# Designing an antibody Fv against a DUF3811 protein

An arginine on a helix marks this site, and both chains of the starting antibody Fv gather around it. The target is a DUF3811 domain-containing protein from Gammaproteobacteria. Every structure and binding effect described here is computed, not measured.

Target: MKRLADLTPAEKKFIDDALAEAERVAGQKLNRPNRYIVVNRARAQIESARYAEKKRLEREAERQAGSFTWSKPVSFRR

Starting Fv: VH: QVQLQESGPGLVKPSETLSLTCAVSGYSVSTDSYNGWIRQPPGKGLEWIGSIDYKRNTDYNPSLKSRVTISVDTSKNQFSLKLSSVTAADTAVYYCAGIDDESLSLENWGQGTLVTVSS VL: QSVLTQPPSVSAAPGQKVTISCSGSSSNGELGPISWYQQLPGTAPKRLIYDNNQRPSGIPDRFSGSKSGTSATLGITGLQTGDEADYYCGTFDFNDNFVFGGGTKLEIK

In silico complex, binder last:
Amino acid sequence: MKRLADLTPAEKKFIDDALAEAERVAGQKLNRPNRYIVVNRARAQIESARYAEKKRLEREAERQAGSFTWSKPVSFRR
Amino acid sequence: QVQLQESGPGLVKPSETLSLTCAVSGYSVSTDSYNGWIRQPPGKGLEWIGSIDYKRNTDYNPSLKSRVTISVDTSKNQFSLKLSSVTAADTAVYYCAGIDDESLSLENWGQGTLVTVSS
Amino acid sequence: QSVLTQPPSVSAAPGQKVTISCSGSSSNGELGPISWYQQLPGTAPKRLIYDNNQRPSGIPDRFSGSKSGTSATLGITGLQTGDEADYYCGTFDFNDNFVFGGGTKLEIK
């Protein structure tokens, strides 16, 4: 699991925006435990998005491998 | 590499002010830092004193807050503790620490320095 | 008002396993993230576990942590004589102060 420092700039902005919104809703600066909850929730959303992209790329790679295998008629040479 | 080192007088007279400094290397106290002080009376457990962040916001242990001041000296990359009106009960090993605000834990600790309150 | 309660001591033989409990109370009934600190005799504490169950670099995996509700547990397996130390749990309270447990002395026979 990546630390916050290992996030992309877009991912860091997503966390910053989540914190800003939570402070706006609360009407005050968050204490440390409440900041932690907001950041962890945002991190879970980031990890979910990364997992979805990883699975999309894996399916694309499998499709390309099937195309390559399909272009080799090994089964026809028997 | 992060290092923290406490310094200050090891002997303080009752009613006077205990004054300690923590020298920091490996990060800047002037940006994105959270730092704290902890003490441990001989043979006893750890007691939180308080913290200061890079914006100079402080949070103090309620049992000590009337006597505690934590401050930062950015030119020396140091932060400091002053504890006023000391008694024998303030005899302890004093530690400075760097706070990891992401995990809410005390990531880096100094070696500790013993301060004895005695006449 | 947060208090973290630990047993005063635990003991076991080399090679065995122990657990050290950390029980809290708070007005919200929930503990923030728990960290654990090892203090070897005559030395400064060092962080063993952070974020409930994460190990800093250099901490062997025979040290583990968990958290459930208002309690947390430090587990140590494959006990070695060098593990004889005081162990503290800690967390930030909702007033931005850090709170330590009372500490647990681990004795290895």

Numbering runs sequentially along each chain, without an antibody scheme. That arginine is target Arg32. Each mutant is built on the template, the best design so far, which changes only when a mutant beats it.

## Heavy-chain D59T / light-chain D51N

Heavy-chain Asp59 in CDR-H2 forms a salt bridge with target Arg32, while light-chain Asp51 in CDR-L2 lies against target Tyr36 and hydrogen-bonds to it. With D59T/D51N, predicted affinity falls. No reliable pose emerges, but removing two carboxylates plausibly suits this basic site poorly.

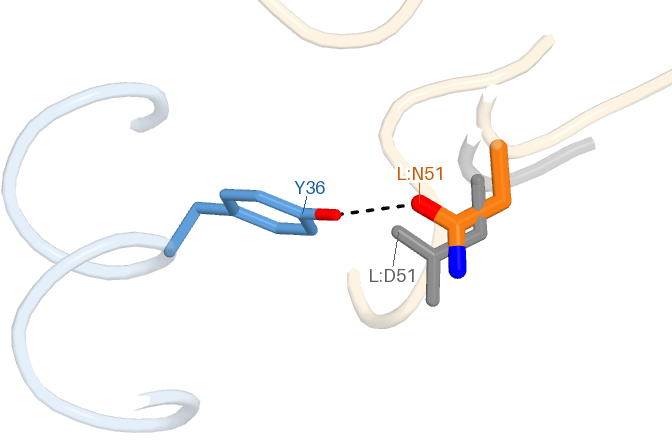
Light-chain D51N beside target Tyr36, with the old side chain gray, the new one orange and the target blue. Here and below, any dashes link polar atoms that lie close in one sampled model; the discussion ignores those that don't recur across predictions.

## Heavy-chain D101P / light-chain F92W

Heavy-chain Asp101 in CDR-H3 pairs with target Arg32, and light-chain Phe92 in CDR-L3 rests against that arginine. For binding, D101P/F92W is predicted to be harmful. The new contacts are uncertain; lost charge, a constrained backbone or the bulkier indole could each be responsible.

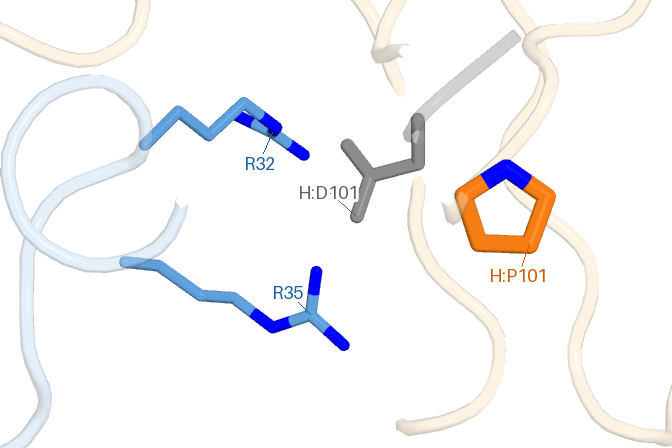
Heavy-chain D101P with target Arg32 and Arg35.

## Heavy-chain L104I / light-chain F94I

Heavy-chain Leu104 in CDR-H3 contacts target Arg32 and Tyr36. Light-chain Phe94 in CDR-L3 covers target Pro33, and its backbone hydrogen-bonds to target Asn31. If you make L104I/F94I, modelled binding stays about level. The isoleucines keep these contacts except the one to target Pro33, and heavy-chain Asp101 loses its salt bridge. The contacts do not explain why these losses cost so little.

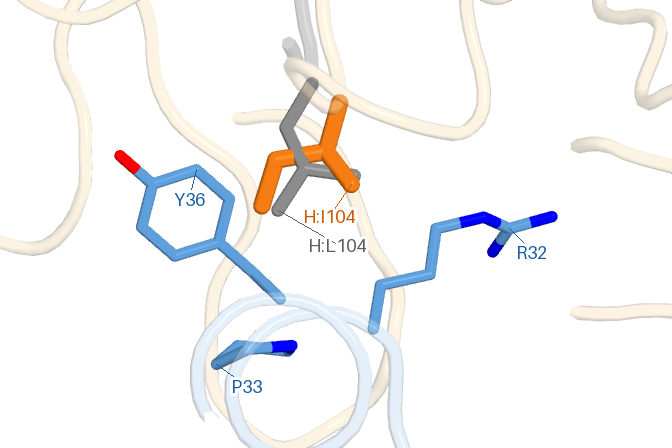
Heavy-chain L104I with target Arg32, Pro33 and Tyr36.

## Heavy-chain Y34D / light-chain P33R

Heavy-chain Tyr34 in CDR-H1 grazes target Arg32, and light-chain Pro33 in CDR-L1 sits against target Tyr36. According to the structural model, Y34D/P33R leaves binding essentially unaffected. The aspartate bridges to target Arg32, the new arginine keeps the tyrosine contact, and the heavy chain gains further contacts with target Arg32 and Lys29. The cost of stripping water from charged groups may offset these gains.

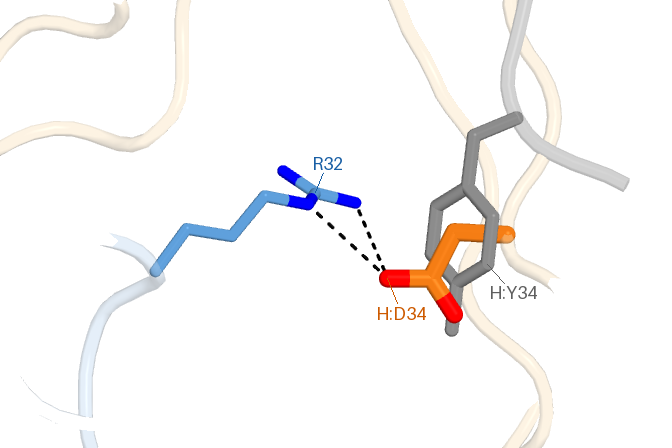
Heavy-chain Y34D with target Arg32.

## Heavy-chain D100G / light-chain F92L

Heavy-chain Asp100 in CDR-H3 has no lasting target contact, whereas light-chain Phe92 flanks target Arg32. The predicted affinity of D100G/F92L comes out behind the template's. Without a dependable pose we can only infer that glycine loosens the loop, or that leucine poorly replaces a flat ring beside arginine.

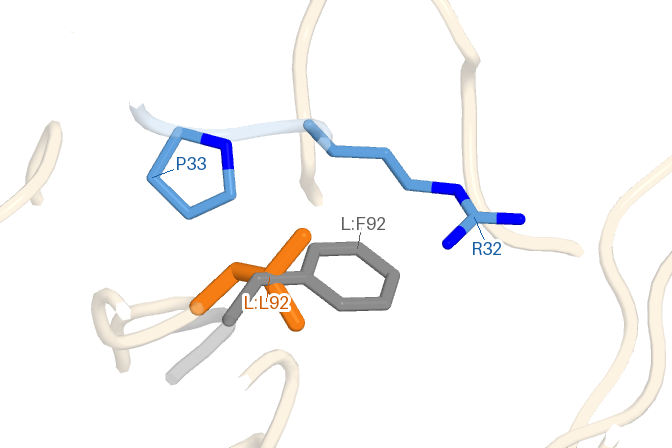
Light-chain F92L with target Arg32 and Pro33.

## Heavy-chain S51I/D100G/E102R / light-chain P33L

In the heavy chain, Ser51 in CDR-H2 brushes target Arg32, Asp100 has no steady partner, and Glu102 in CDR-H3 skims target Arg3, Leu4 and Tyr36. Light-chain Pro33 meets that same tyrosine. Relative to the template, these substitutions make the predicted interaction weaker. The pose is unresolved, although turning an acid into arginine near a basic surface could cause repulsion.

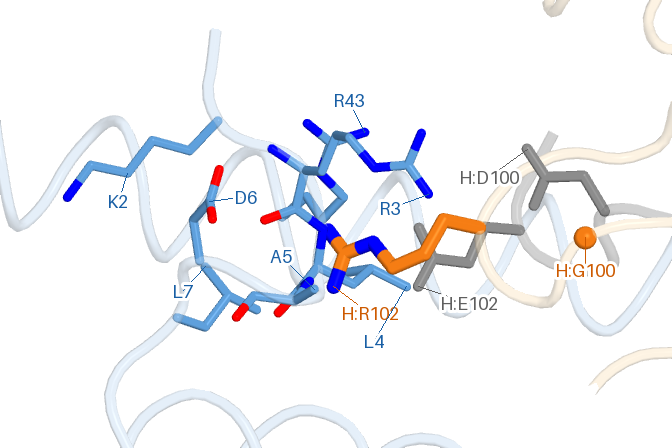
Heavy-chain E102R/D100G laid onto the template's pose, with target Lys2 through Leu7 and Arg43.

## Light-chain F92E/D93E

In CDR-L3, light-chain Phe92 leans on target Arg32, and its neighbour Asp93 only just reaches target Pro33. With F92E/D93E, computed affinity drops. No trustworthy pose results. An added acid apparently does not guarantee a gain here, perhaps because it costs the aromatic ring.

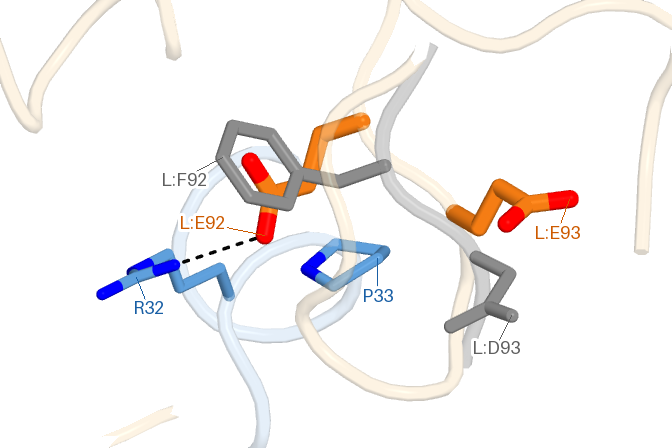
Light-chain F92E/D93E with target Arg32 and Pro33.

## Heavy-chain D101N / light-chain P33D

Heavy-chain Asp101 bridges to target Arg32, and light-chain Pro33 contacts target Tyr36. D101N/P33D is predicted to harm binding. The geometry is uncertain, but asparagine cannot form a salt bridge, and aspartate is probably a poor packing partner for the tyrosine ring.

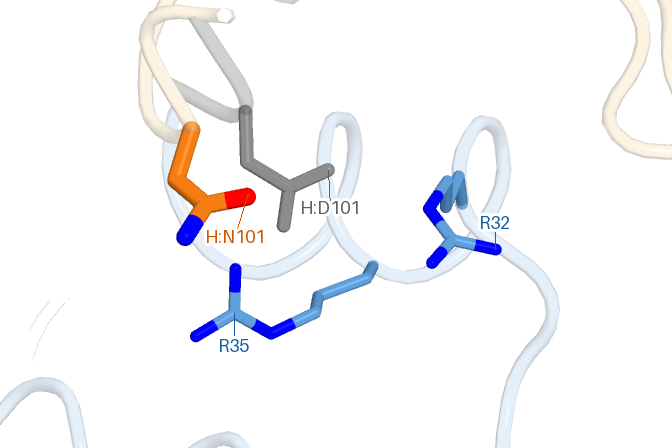
Heavy-chain D101N with target Arg32 and Arg35.

## Heavy-chain Y34K/L104Q

Heavy-chain Tyr34 lightly touches target Arg32, while heavy-chain Leu104 lies against target Arg32 and Tyr36. If you make Y34K/L104Q, expected binding goes down. The complex cannot be placed confidently. Lysine may repel the arginine that aspartate at this position pairs with, though the glutamine could also contribute.

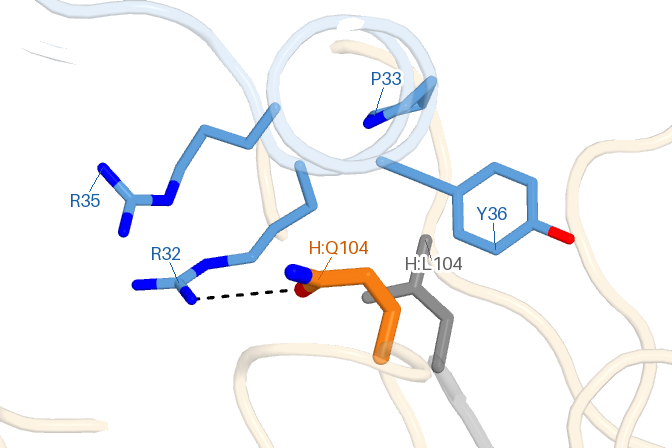
Heavy-chain L104Q with target Arg32, Pro33, Arg35 and Tyr36.

## Heavy-chain L104N / light-chain P33V

Heavy-chain Leu104 and light-chain Pro33 both touch target Tyr36, and the leucine also meets target Arg32. According to the structural model, L104N/P33V increases binding, and this mutant becomes the template.

The pose shifts. Asparagine nestles against target Arg32 and hydrogen-bonds to its backbone and side chain, while valine keeps the contact with target Tyr36. Light-chain Asp51 no longer packs against that ring. The new hydrogen bonds are a plausible source of the gain, but neither substitution is tested alone.

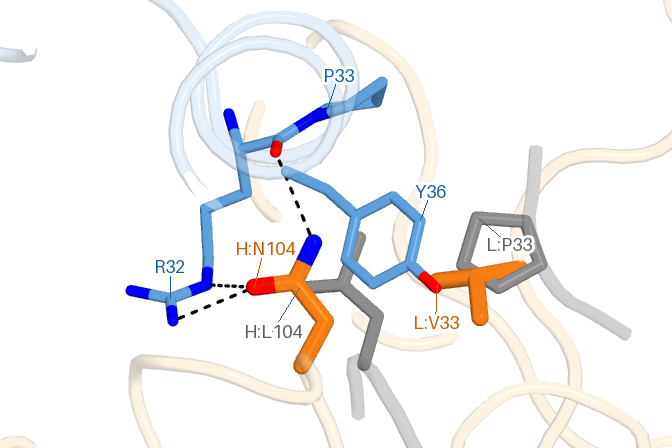
Heavy-chain L104N and light-chain P33V with target Arg32, Pro33 and Tyr36.

## Heavy-chain E102L / light-chain F94M

Heavy-chain Glu102 now rests on target Val39, and light-chain Phe94 still engages target Asn31 and Pro33. Set against the template, E102L/F94M comes out ahead in predicted affinity, so both substitutions carry forward.

Leucine reaches target Leu4 as well as Val39, while methionine preserves the phenylalanine's contacts. The likeliest reading is that this nonpolar patch prefers a hydrocarbon to a charge, although methionine may share the credit.

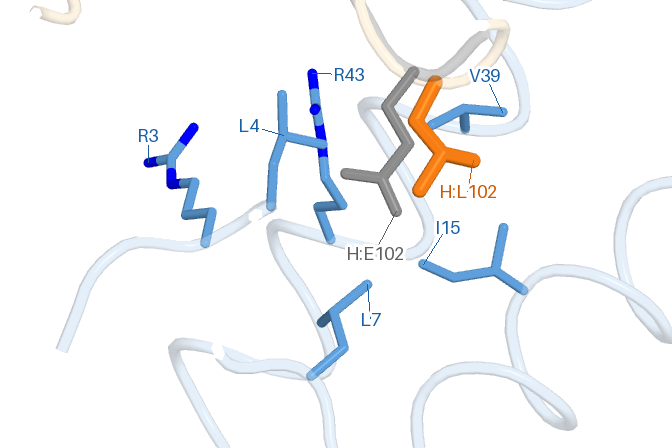
Heavy-chain E102L with target Arg3, Leu4, Leu7, Ile15, Val39 and Arg43.

## Heavy-chain D100T / light-chain D51N

Heavy-chain Asp100 grazes target Leu4. Light-chain Asp51 hydrogen-bonds to target Tyr36 and, in this template, forms a salt bridge with target Arg43. Relative to the template, D100T/D51N makes the modelled interaction far weaker.

Threonine finds no stable partner, and asparagine merely rests on the tyrosine. Despite some new contacts elsewhere, others disappear, including the bridge from heavy-chain Asp101 to its current partner, target Arg35. Losing the light-chain carboxylate's polar bonds probably matters.

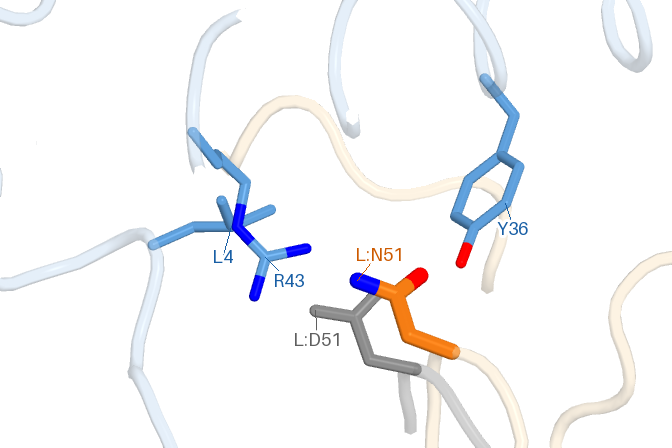
Light-chain D51N with target Leu4, Tyr36 and Arg43.

## Light-chain Q54E/D96N

Light-chain Gln54 in CDR-L2 has no persistent contact. Light-chain Asp96 in CDR-L3 touches target Asn31 and Arg32, hydrogen-bonding to the arginine's backbone. With Q54E/D96N, predicted affinity stays roughly where it is, and the template stands. Asparagine keeps the aspartate's contacts, suggesting that they need no charge. The glutamate and light-chain Tyr50 reach target Arg3 without evident benefit.

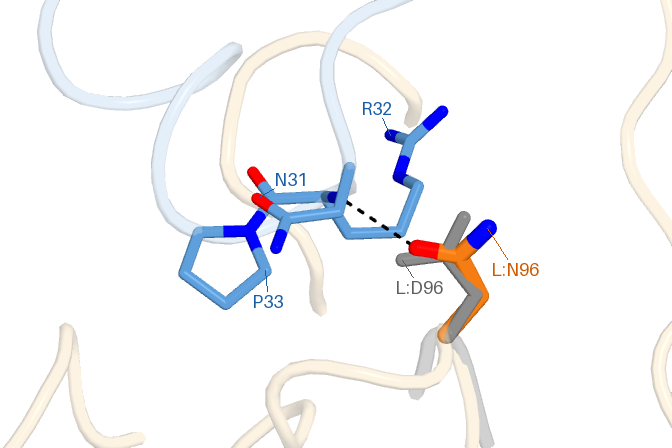
Light-chain D96N with target Asn31, Arg32 and Pro33.

## Heavy-chain D53Q / light-chain D51L

Heavy-chain Asp53 in CDR-H2 pairs with target Lys29, and light-chain Asp51 holds target Tyr36 and Arg43. For predicted binding, D53Q/D51L is very harmful. Glutamine scarcely reaches the lysine, the new leucine lies against target Leu4 and Tyr36, and heavy-chain Leu102 leaves target Val39. Nonpolar contact apparently cannot repay the lost salt bridges and hydrogen bond.

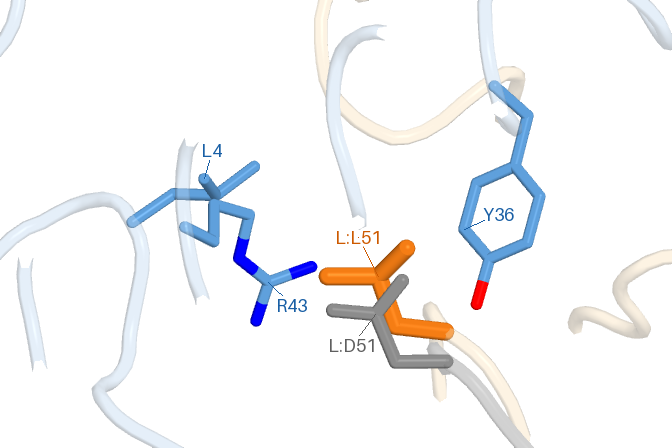
Light-chain D51L with target Leu4, Tyr36 and Arg43.

## Heavy-chain D101N / light-chain F92N

Heavy-chain Asp101 bridges to target Arg35, while light-chain Phe92 borders target Arg32. If you make D101N/F92N, computed binding goes down sharply. The heavy-chain asparagine touches target Leu4 and hydrogen-bonds to both arginines, and the light-chain one contacts target Arg32 and Pro33. These contacts seem a poor exchange for a charge and an aromatic face.

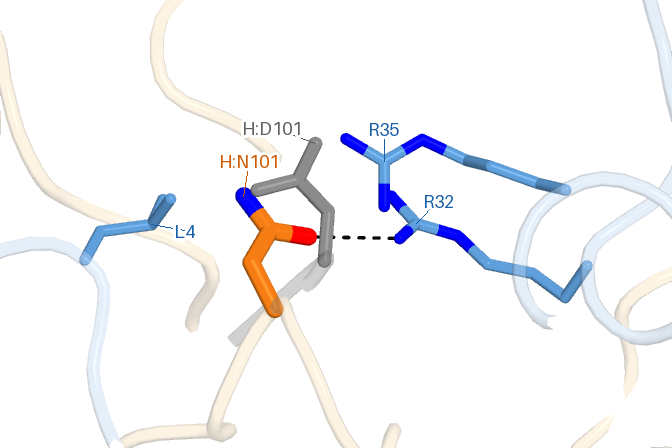
Heavy-chain D101N with target Leu4, Arg32 and Arg35.

## Heavy-chain T31I/S33Y/I99E/L106I

Heavy-chain Thr31 and Ser33 in CDR-H1 and Leu106 in CDR-H3 have no regular target contact, while heavy-chain Ile99 in CDR-H3 brushes target Arg32. According to the structural model, T31I/S33Y/I99E/L106I increases binding, and the mutant becomes the template.

The glutamate forms a salt bridge with target Arg32; the other new side chains still lack steady contacts. Heavy-chain Asp101 adds packing and a backbone hydrogen bond to target Arg35, and heavy-chain Leu102 reaches target Ile15. The new bridge is the simplest explanation, but its companions may help shape the loops.

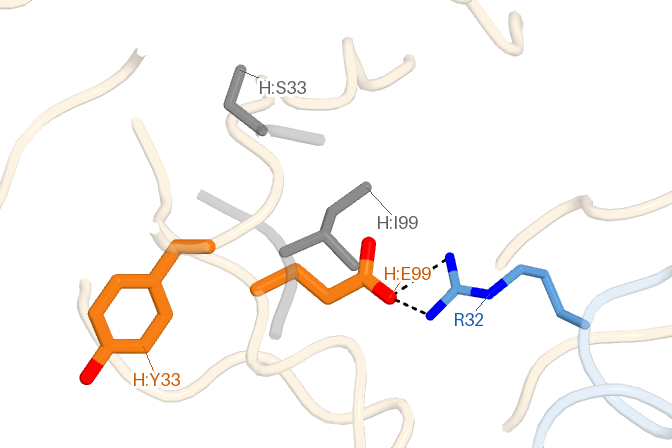
Heavy-chain I99E/S33Y with target Arg32.

## What this target wants from a binder

The best design combines heavy-chain T31I/S33Y/I99E/E102L/L104N/L106I with light-chain P33V/F94M. Its predicted binding is far better than the starting design's, and its interface is modelled with moderate confidence.

Final Fv: VH: QVQLQESGPGLVKPSETLSLTCAVSGYSVSIDYYNGWIRQPPGKGLEWIGSIDYKRNTDYNPSLKSRVTISVDTSKNQFSLKLSSVTAADTAVYYCAGEDDLSNSIENWGQGTLVTVSS VL: QSVLTQPPSVSAAPGQKVTISCSGSSSNGELGVISWYQQLPGTAPKRLIYDNNQRPSGIPDRFSGSKSGTSATLGITGLQTGDEADYYCGTFDMNDNFVFGGGTKLEIK

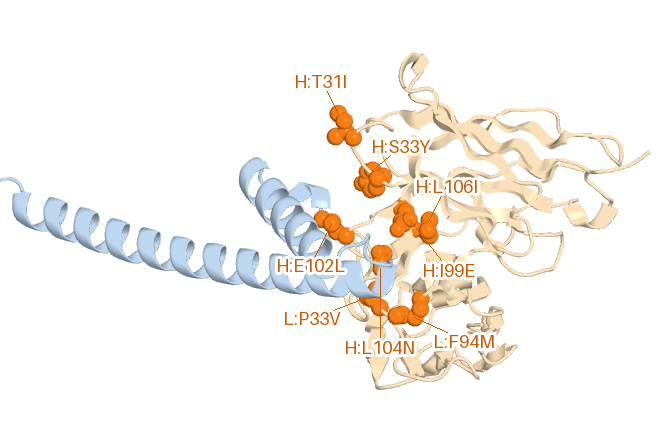
The final complex, with the target pale blue, the binder pale orange and side chains that differ from the start as orange spheres.

The predictions favor surrounding target Arg32 with mixed chemistry: an acid at heavy-chain 99, a short amide at heavy-chain 104 and phenylalanine at light-chain 92. At light-chain 96, either aspartate or asparagine can bond to that arginine's backbone. Around this centre they favor aspartates at heavy-chain 53, heavy-chain 101 and light-chain 51, facing target Lys29, Arg35 and Arg43 respectively.

The favored nonpolar side chains are leucine at heavy-chain 102 against target Leu4, Ile15 and Val39, valine at light-chain 33 against target Tyr36, and methionine at light-chain 94 against target Pro33.

Because every mutant combines substitutions, each preference remains an inference. Taken together, the predictions argue against neutralizing the salt-bridging aspartates, replacing light-chain Phe92, or placing positive charge at heavy-chain 34 or 102.